Researcher: The target is a DUF5615 domain-containing protein from Kosakonia: MTSNKRWLSFILAEEGTFDALLCKFERAFQQPLICRDDKGRYIARAVCQDFEIQVIDKQDRLSELLCDEHYVLDVIIASDDHFNEAFEARIKALLSDHAIQWTRRRWAPHSLS

The starting minibinder is: NPNLSPEERIFQRLLFFNMYELFEDYMAERAAAGEGDLSEEEQLELFLSQYFPEEAESFKRFYEEIILQ

Folding the sequences together gives this model.
Amino acid sequence: MTSNKRWLSFILAEEGTFDALLCKFERAFQQPLICRDDKGRYIARAVCQDFEIQVIDKQDRLSELLCDEHYVLDVIIASDDHFNEAFEARIKALLSDHAIQWTRRRWAPHSLS
Amino acid sequence: NPNLSPEERIFQRLLFFNMYELFEDYMAERAAAGEGDLSEEEQLELFLSQYFPEEAESFKRFYEEIILQ
């Protein structure tokens, strides 16, 4: 089912290792992050009560051209209950409270109305 | 797209990889429902027209350049 997916994405400003970053996210979201190798890029996923998150490594171990300068947080929602400013503010506060720095964020595929 | 900032390129690539994952799920769901008589290209057109019409042209370019290679 694909009709209601929304993503709230953050470009992170964290300089430590991916493992150190994952520890911060596990404390912030109080969920274990399960790390998998996605074709040479590590992606760690957690299922929260009513949304999911992915934390994405900046290194691609199979292609230098696909390496990014930043780690990424992707917050995945499947209903419009969280497609609003209140939820966005909740996520931002959670990141701030756990010293997880970011520079840019974006809703996808469409911005909030 | 060379006019995108570095951050916008990260966001666009992330969106397109997320869309590709959904497209794979879409095709799998159609096959499980006995609706697998369409080509991948035909299914892509249906998927994009139904779920991502505004992104369809840019996603098709990504698909041809990154996924099919």

Modeller: All structures and outcomes here are computed, not measured.

Researcher: If the binder acquires R13E and E55P, which way does predicted binding move? Its Arg13 forms a salt bridge with target Asp68 near target Arg41, while its Glu55 grazes target Pro109 and His110.

Modeller: Downward. Binder Glu13 puts a negative charge beside target Asp68, and binder Pro55 makes no lasting contact. Repulsion is plausible, but either change could be responsible.

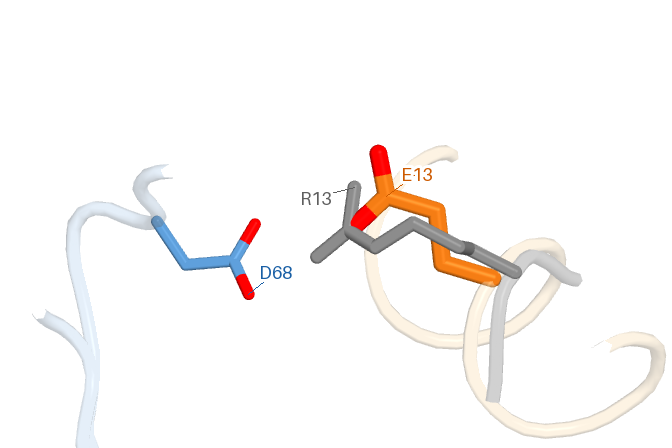
R13E beside target Asp68, with the old side chain gray, the new one orange and target residues blue. Each close-up shows one of several predicted models, with close polar atoms joined by dashes; the text goes by what most predictions agree on, which may be fewer bonds.

Researcher: How would you classify F47Q, at a second-helix position with no stable target contact?

Modeller: Affinity-reducing, by prediction. Glutamine makes no stable contact either, but binder Leu15 loses target Pro109, among other shifts. The phenylalanine may support the binder's own fold.

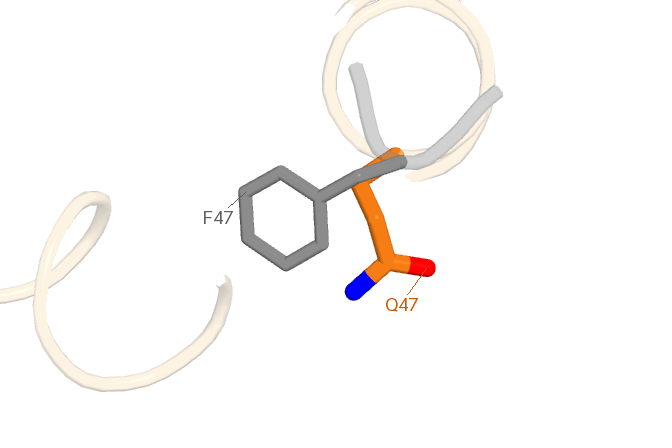
F47Q, with the old binder overlaid on the new pose and no target residue close enough to draw.

Researcher: True or false: L15E costs some binding. This first-helix leucine rests against target Trp7 and Pro109.

Modeller: True, the predicted loss is large. Glutamate touches target Ala108 instead, and binder Phe52 also loses target Trp7. A charge probably suits this hydrophobic patch poorly.

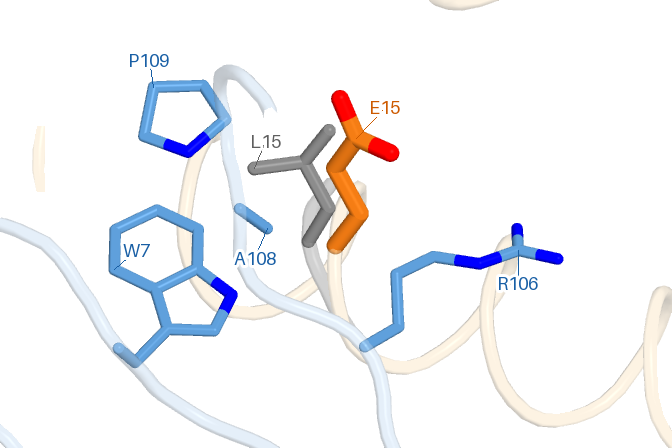
L15E with target Trp7, Arg106, Ala108 and Pro109.

Researcher: Suppose L22V shortens the leucine touching target Lys5 and Trp7. Is the binder poorer?

Modeller: No, it is predicted to be better, and becomes the best design so far. Valine keeps target Trp7 and leaves Lys5. A compact side chain may fit more easily, though the contacts don't explain the gain.

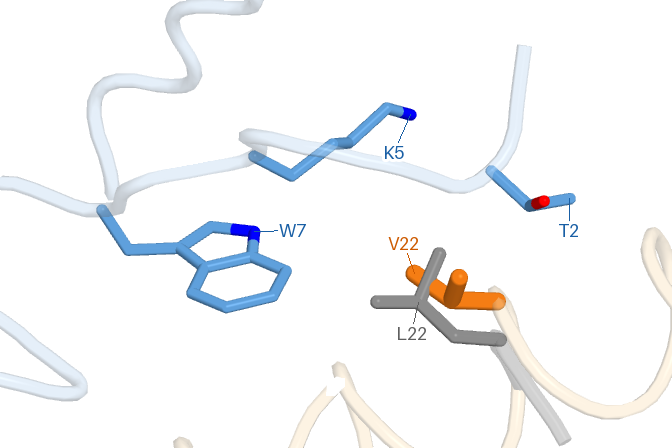
L22V with target Thr2, Lys5 and Trp7.

Researcher: Is adding E7A and N18S better, worse or the same? Binder Glu7 touches target Ile11 and Arg104; binder Asn18 touches target Trp7 and hydrogen-bonds to Gln54 and Asp74.

Modeller: Far worse, in the prediction. Alanine has no steady partner. Serine touches and hydrogen-bonds to target Trp7 but loses both original bonds, probably through its shorter reach. Either loss could matter.

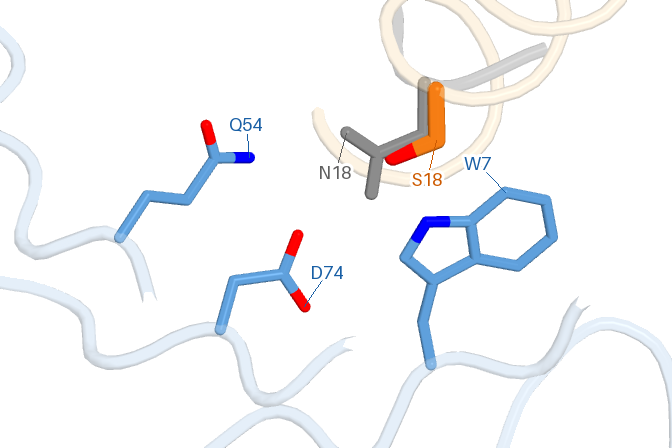
N18S with target Trp7, Gln54 and Asp74.

Researcher: If E7H alone replaces that glutamate against target Ile11 and Arg104, where does binding go?

Modeller: Probably nowhere; predicted binding stays about level, and the change isn't kept. Histidine retains both contacts and adds a hydrogen bond to target Arg104, apparently with little net benefit.

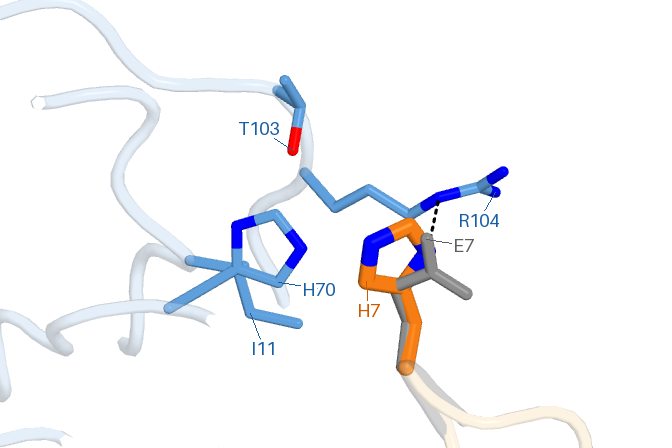
E7H with target Ile11, His70, Thr103 and Arg104.

Researcher: Is F11H enhancing, reducing or neutral? Binder Phe11 lies across target strand residues Ser9, Ile11, Arg104, Arg105 and Arg106.

Modeller: Strongly reducing for predicted affinity. No reliable pose emerges, so new contacts can't be read. The smaller, more polar ring presumably covers this surface less well.

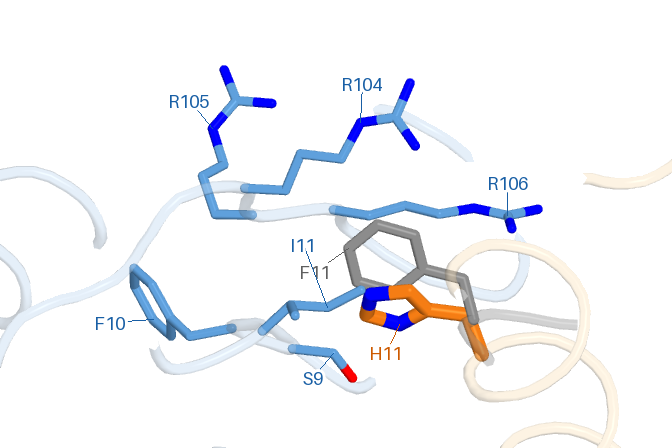
F11H with target Ser9, Ile11 and Arg104 through Arg106.

Researcher: True or false: E7Y with I10L weakens binding. Binder Glu7 contacts target Ile11 and Arg104, and binder Ile10 contacts target Ile11 and Asp68.

Modeller: False; predicted binding improves, and both join L22V in the best design so far. Those contacts persist, tyrosine adds target His70, and binder Phe17 meets target Leu66. Binder Arg13 also sits clear of target Arg41. Broader packing and less repulsion may help, but neither change earns the credit alone.

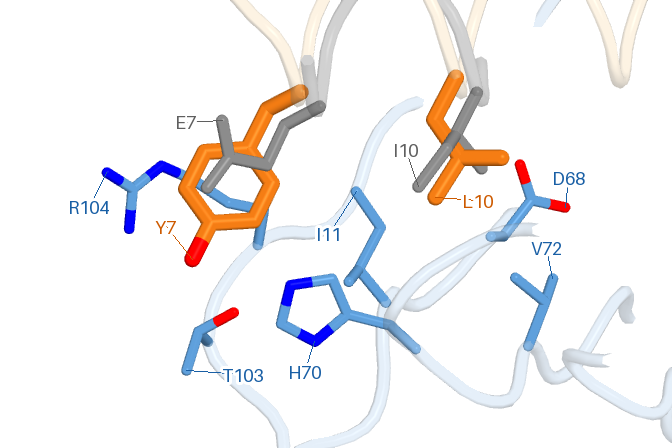
E7Y and I10L with target Ile11, Asp68, His70 and Arg104.

Researcher: Would L14P with E21V make a poorer binder? Its Leu14 sits against target Val72, and its Glu21 forms a salt bridge with target Arg45.

Modeller: Yes, a far poorer one as modelled, with no dependable pose. Proline probably disrupts the first helix, and valine cannot form a salt bridge; their effects aren't separated.

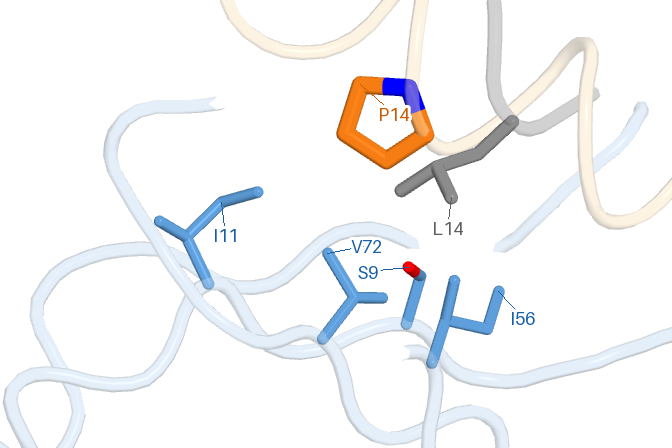
L14P with target Ser9, Ile11, Ile56 and Val72.

Researcher: How does Y7V compare with the best design so far? The tyrosine touches target Ile11, His70 and Arg104.

Modeller: Predicted binding is about the same, and tyrosine stays. Valine holds target Ile11 and Arg104 but misses His70, suggesting that contact is dispensable.

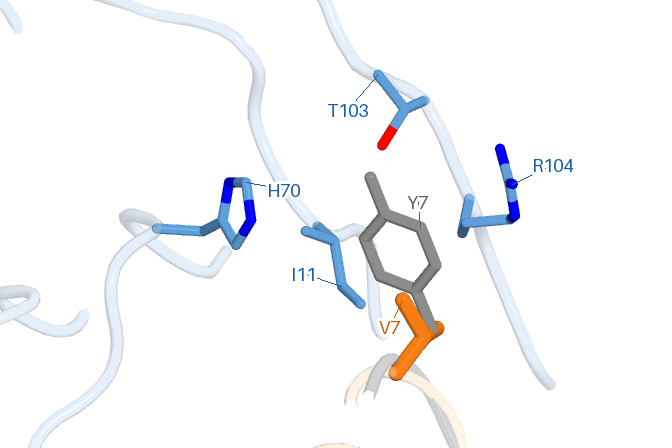
Y7V with target Ile11, His70, Thr103 and Arg104.

Researcher: Which way does binding move with N18M? The asparagine lies against target Trp7 and hydrogen-bonds to Gln54 and Asp74.

Modeller: Sharply downward, by prediction. Methionine keeps target Trp7 but makes neither bond, and binder Phe17, Phe52 and Glu54 each lose a contact. Hydrophobic bulk seems a poor substitute for the amide's polar pairing.

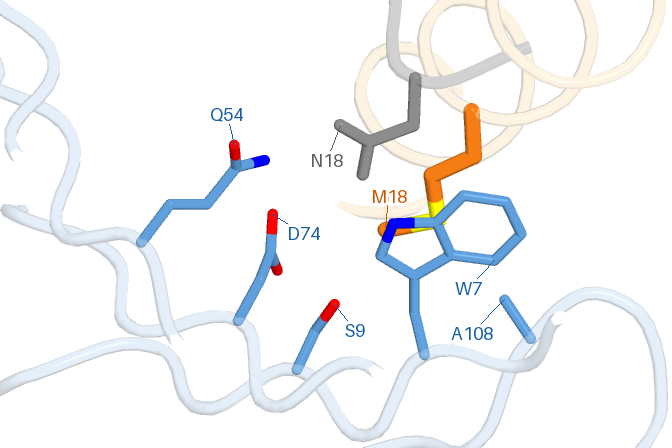
N18M with target Trp7, Gln54 and Asp74.

Researcher: Classify L10M with D25R. Binder Leu10 touches target Ile11 and Asp68, while binder Asp25 only brushes target Thr2.

Modeller: The pair reduces computed affinity. Methionine keeps both contacts and adds target His70, while arginine lands near target Lys5. Repulsion between those positive charges may be the cost, though methionine could contribute.

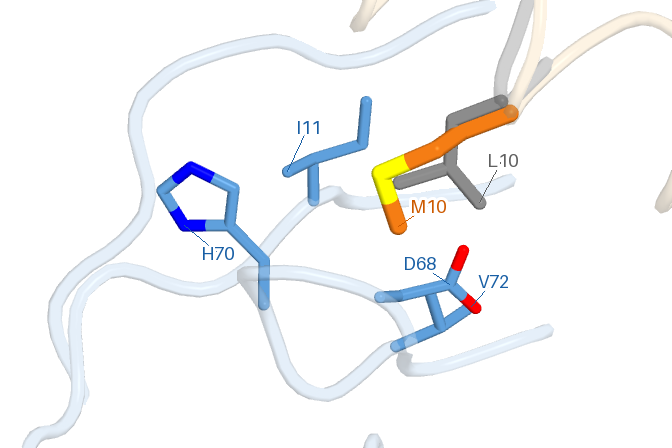
L10M with target Ile11, Asp68, His70 and Val72.

Researcher: True or false: binding suffers when N18L replaces the asparagine contacting target Trp7, Gln54 and Asp74.

Modeller: True, predicted binding falls steeply, and the pose is uncertain. Leucine is close to asparagine in size but its side chain cannot hydrogen-bond, which suggests polarity matters here.

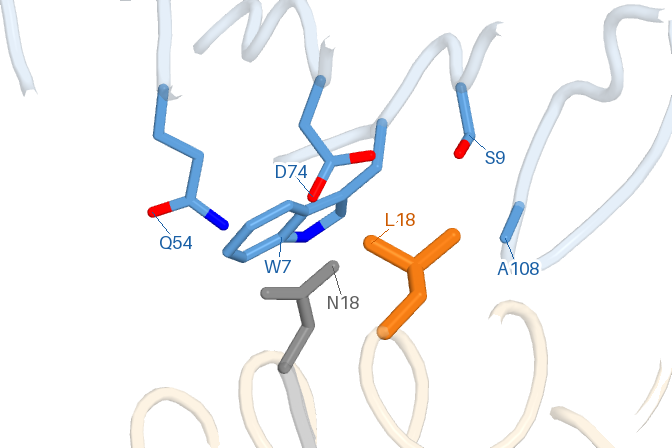
N18L with target Trp7, Gln54 and Asp74.

Researcher: Suppose Y7A and N18S are present. The tyrosine meets target Ile11, His70 and Arg104, the asparagine target Trp7, Gln54 and Asp74. Is the binder poorer?

Modeller: Yes, it is expected to be. Alanine retains only target Arg104, serine only target Trp7, and binder Leu10 loses target Asp68. Reduced packing and missing hydrogen bonds could both contribute.

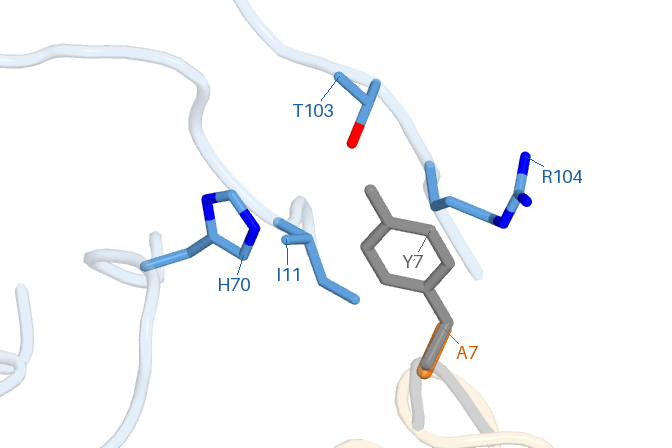
Y7A with target Ile11, His70, Thr103 and Arg104.

Researcher: Is Y7P with L15Q better, worse or the same? They replace that same tyrosine and the leucine against target Trp7 and Pro109.

Modeller: Far worse, as computed. Proline touches only target Arg104, and glutamine trades leucine's partners for target Ala108, as glutamate does. Lost hydrophobic packing is a likely cause, though proline may also disturb the helix.

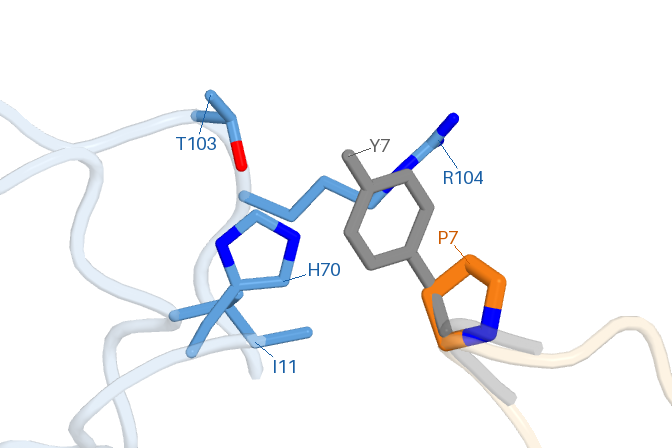
Y7P with target Ile11, His70, Thr103 and Arg104.

Researcher: Where does Y51F take binding? This second-helix tyrosine leans on target Thr2 and hydrogen-bonds to its backbone.

Modeller: Predicted binding stays roughly flat, so tyrosine remains. Phenylalanine loses the bond but touches target Thr2 and Ser3; the ring appears sufficient.

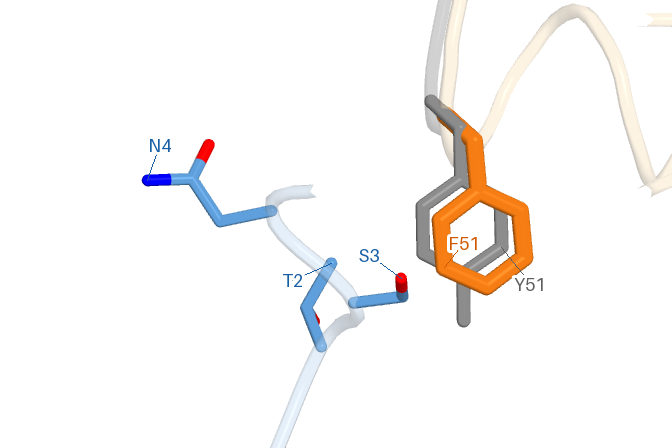
Y51F with target Thr2, Ser3 and Asn4.

Researcher: How would you classify F11E, replacing the ring over target Ser9, Ile11 and Arg104 through Arg106?

Modeller: Strongly affinity-reducing, in the prediction. Glutamate still touches target Ile11 and forms salt bridges with Arg104 and Arg106, but the pose shifts. Binder Leu15 loses target Trp7, and binder Asn18 its bond to target Gln54. Together with histidine's result, this suggests the site prefers a nonpolar ring despite its arginines.

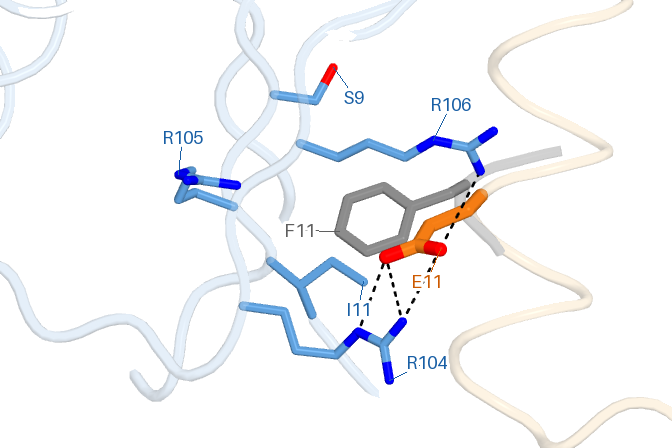
F11E with target Ser9, Ile11 and Arg104 through Arg106.

Researcher: Which design is best overall?

Modeller: The one carrying E7Y, I10L and L22V, which has a confidently modelled interface and is predicted to bind better than the start: NPNLSPYERLFQRLLFFNMYEVFEDYMAERAAAGEGDLSEEEQLELFLSQYFPEEAESFKRFYEEIILQ

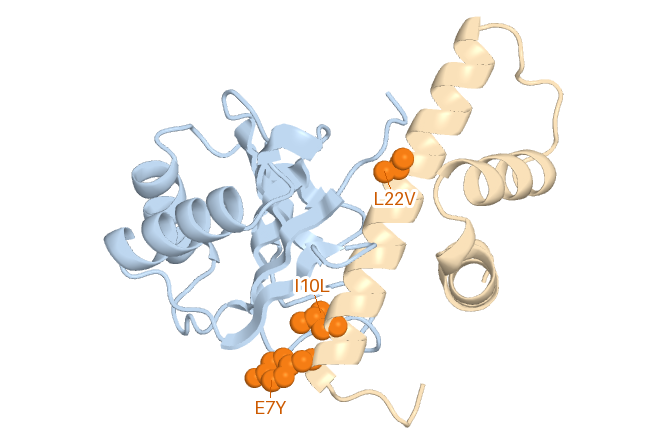
The final complex, with the target pale blue, the binder pale orange and side chains that differ from the start as orange spheres.

Researcher: What does this target want from a binder?

Modeller: The predictions favor an interface carried mainly by the binder's first helix: nonpolar Phe11 across target Ser9, Ile11 and Arg104 through Arg106; hydrophobic Leu15 on target Trp7 and Pro109; and the Asn18 amide bonding to target Gln54 and Asp74. Valine is preferred to leucine at binder position 22. Tyrosine or valine serves at 7 alongside Leu10, and tyrosine or phenylalanine at 51.

Less certainly, since the evidence comes from paired changes, they favor keeping binder Leu14 on target Val72, and binder Arg13 and Glu21 opposite target Asp68 and Arg45, while avoiding mid-helix proline and neighbouring like charges. They disfavor polar replacements at binder positions 11 and 15, nonpolar ones at 18, and glutamine at 47, even though that position has no steady contact with the target.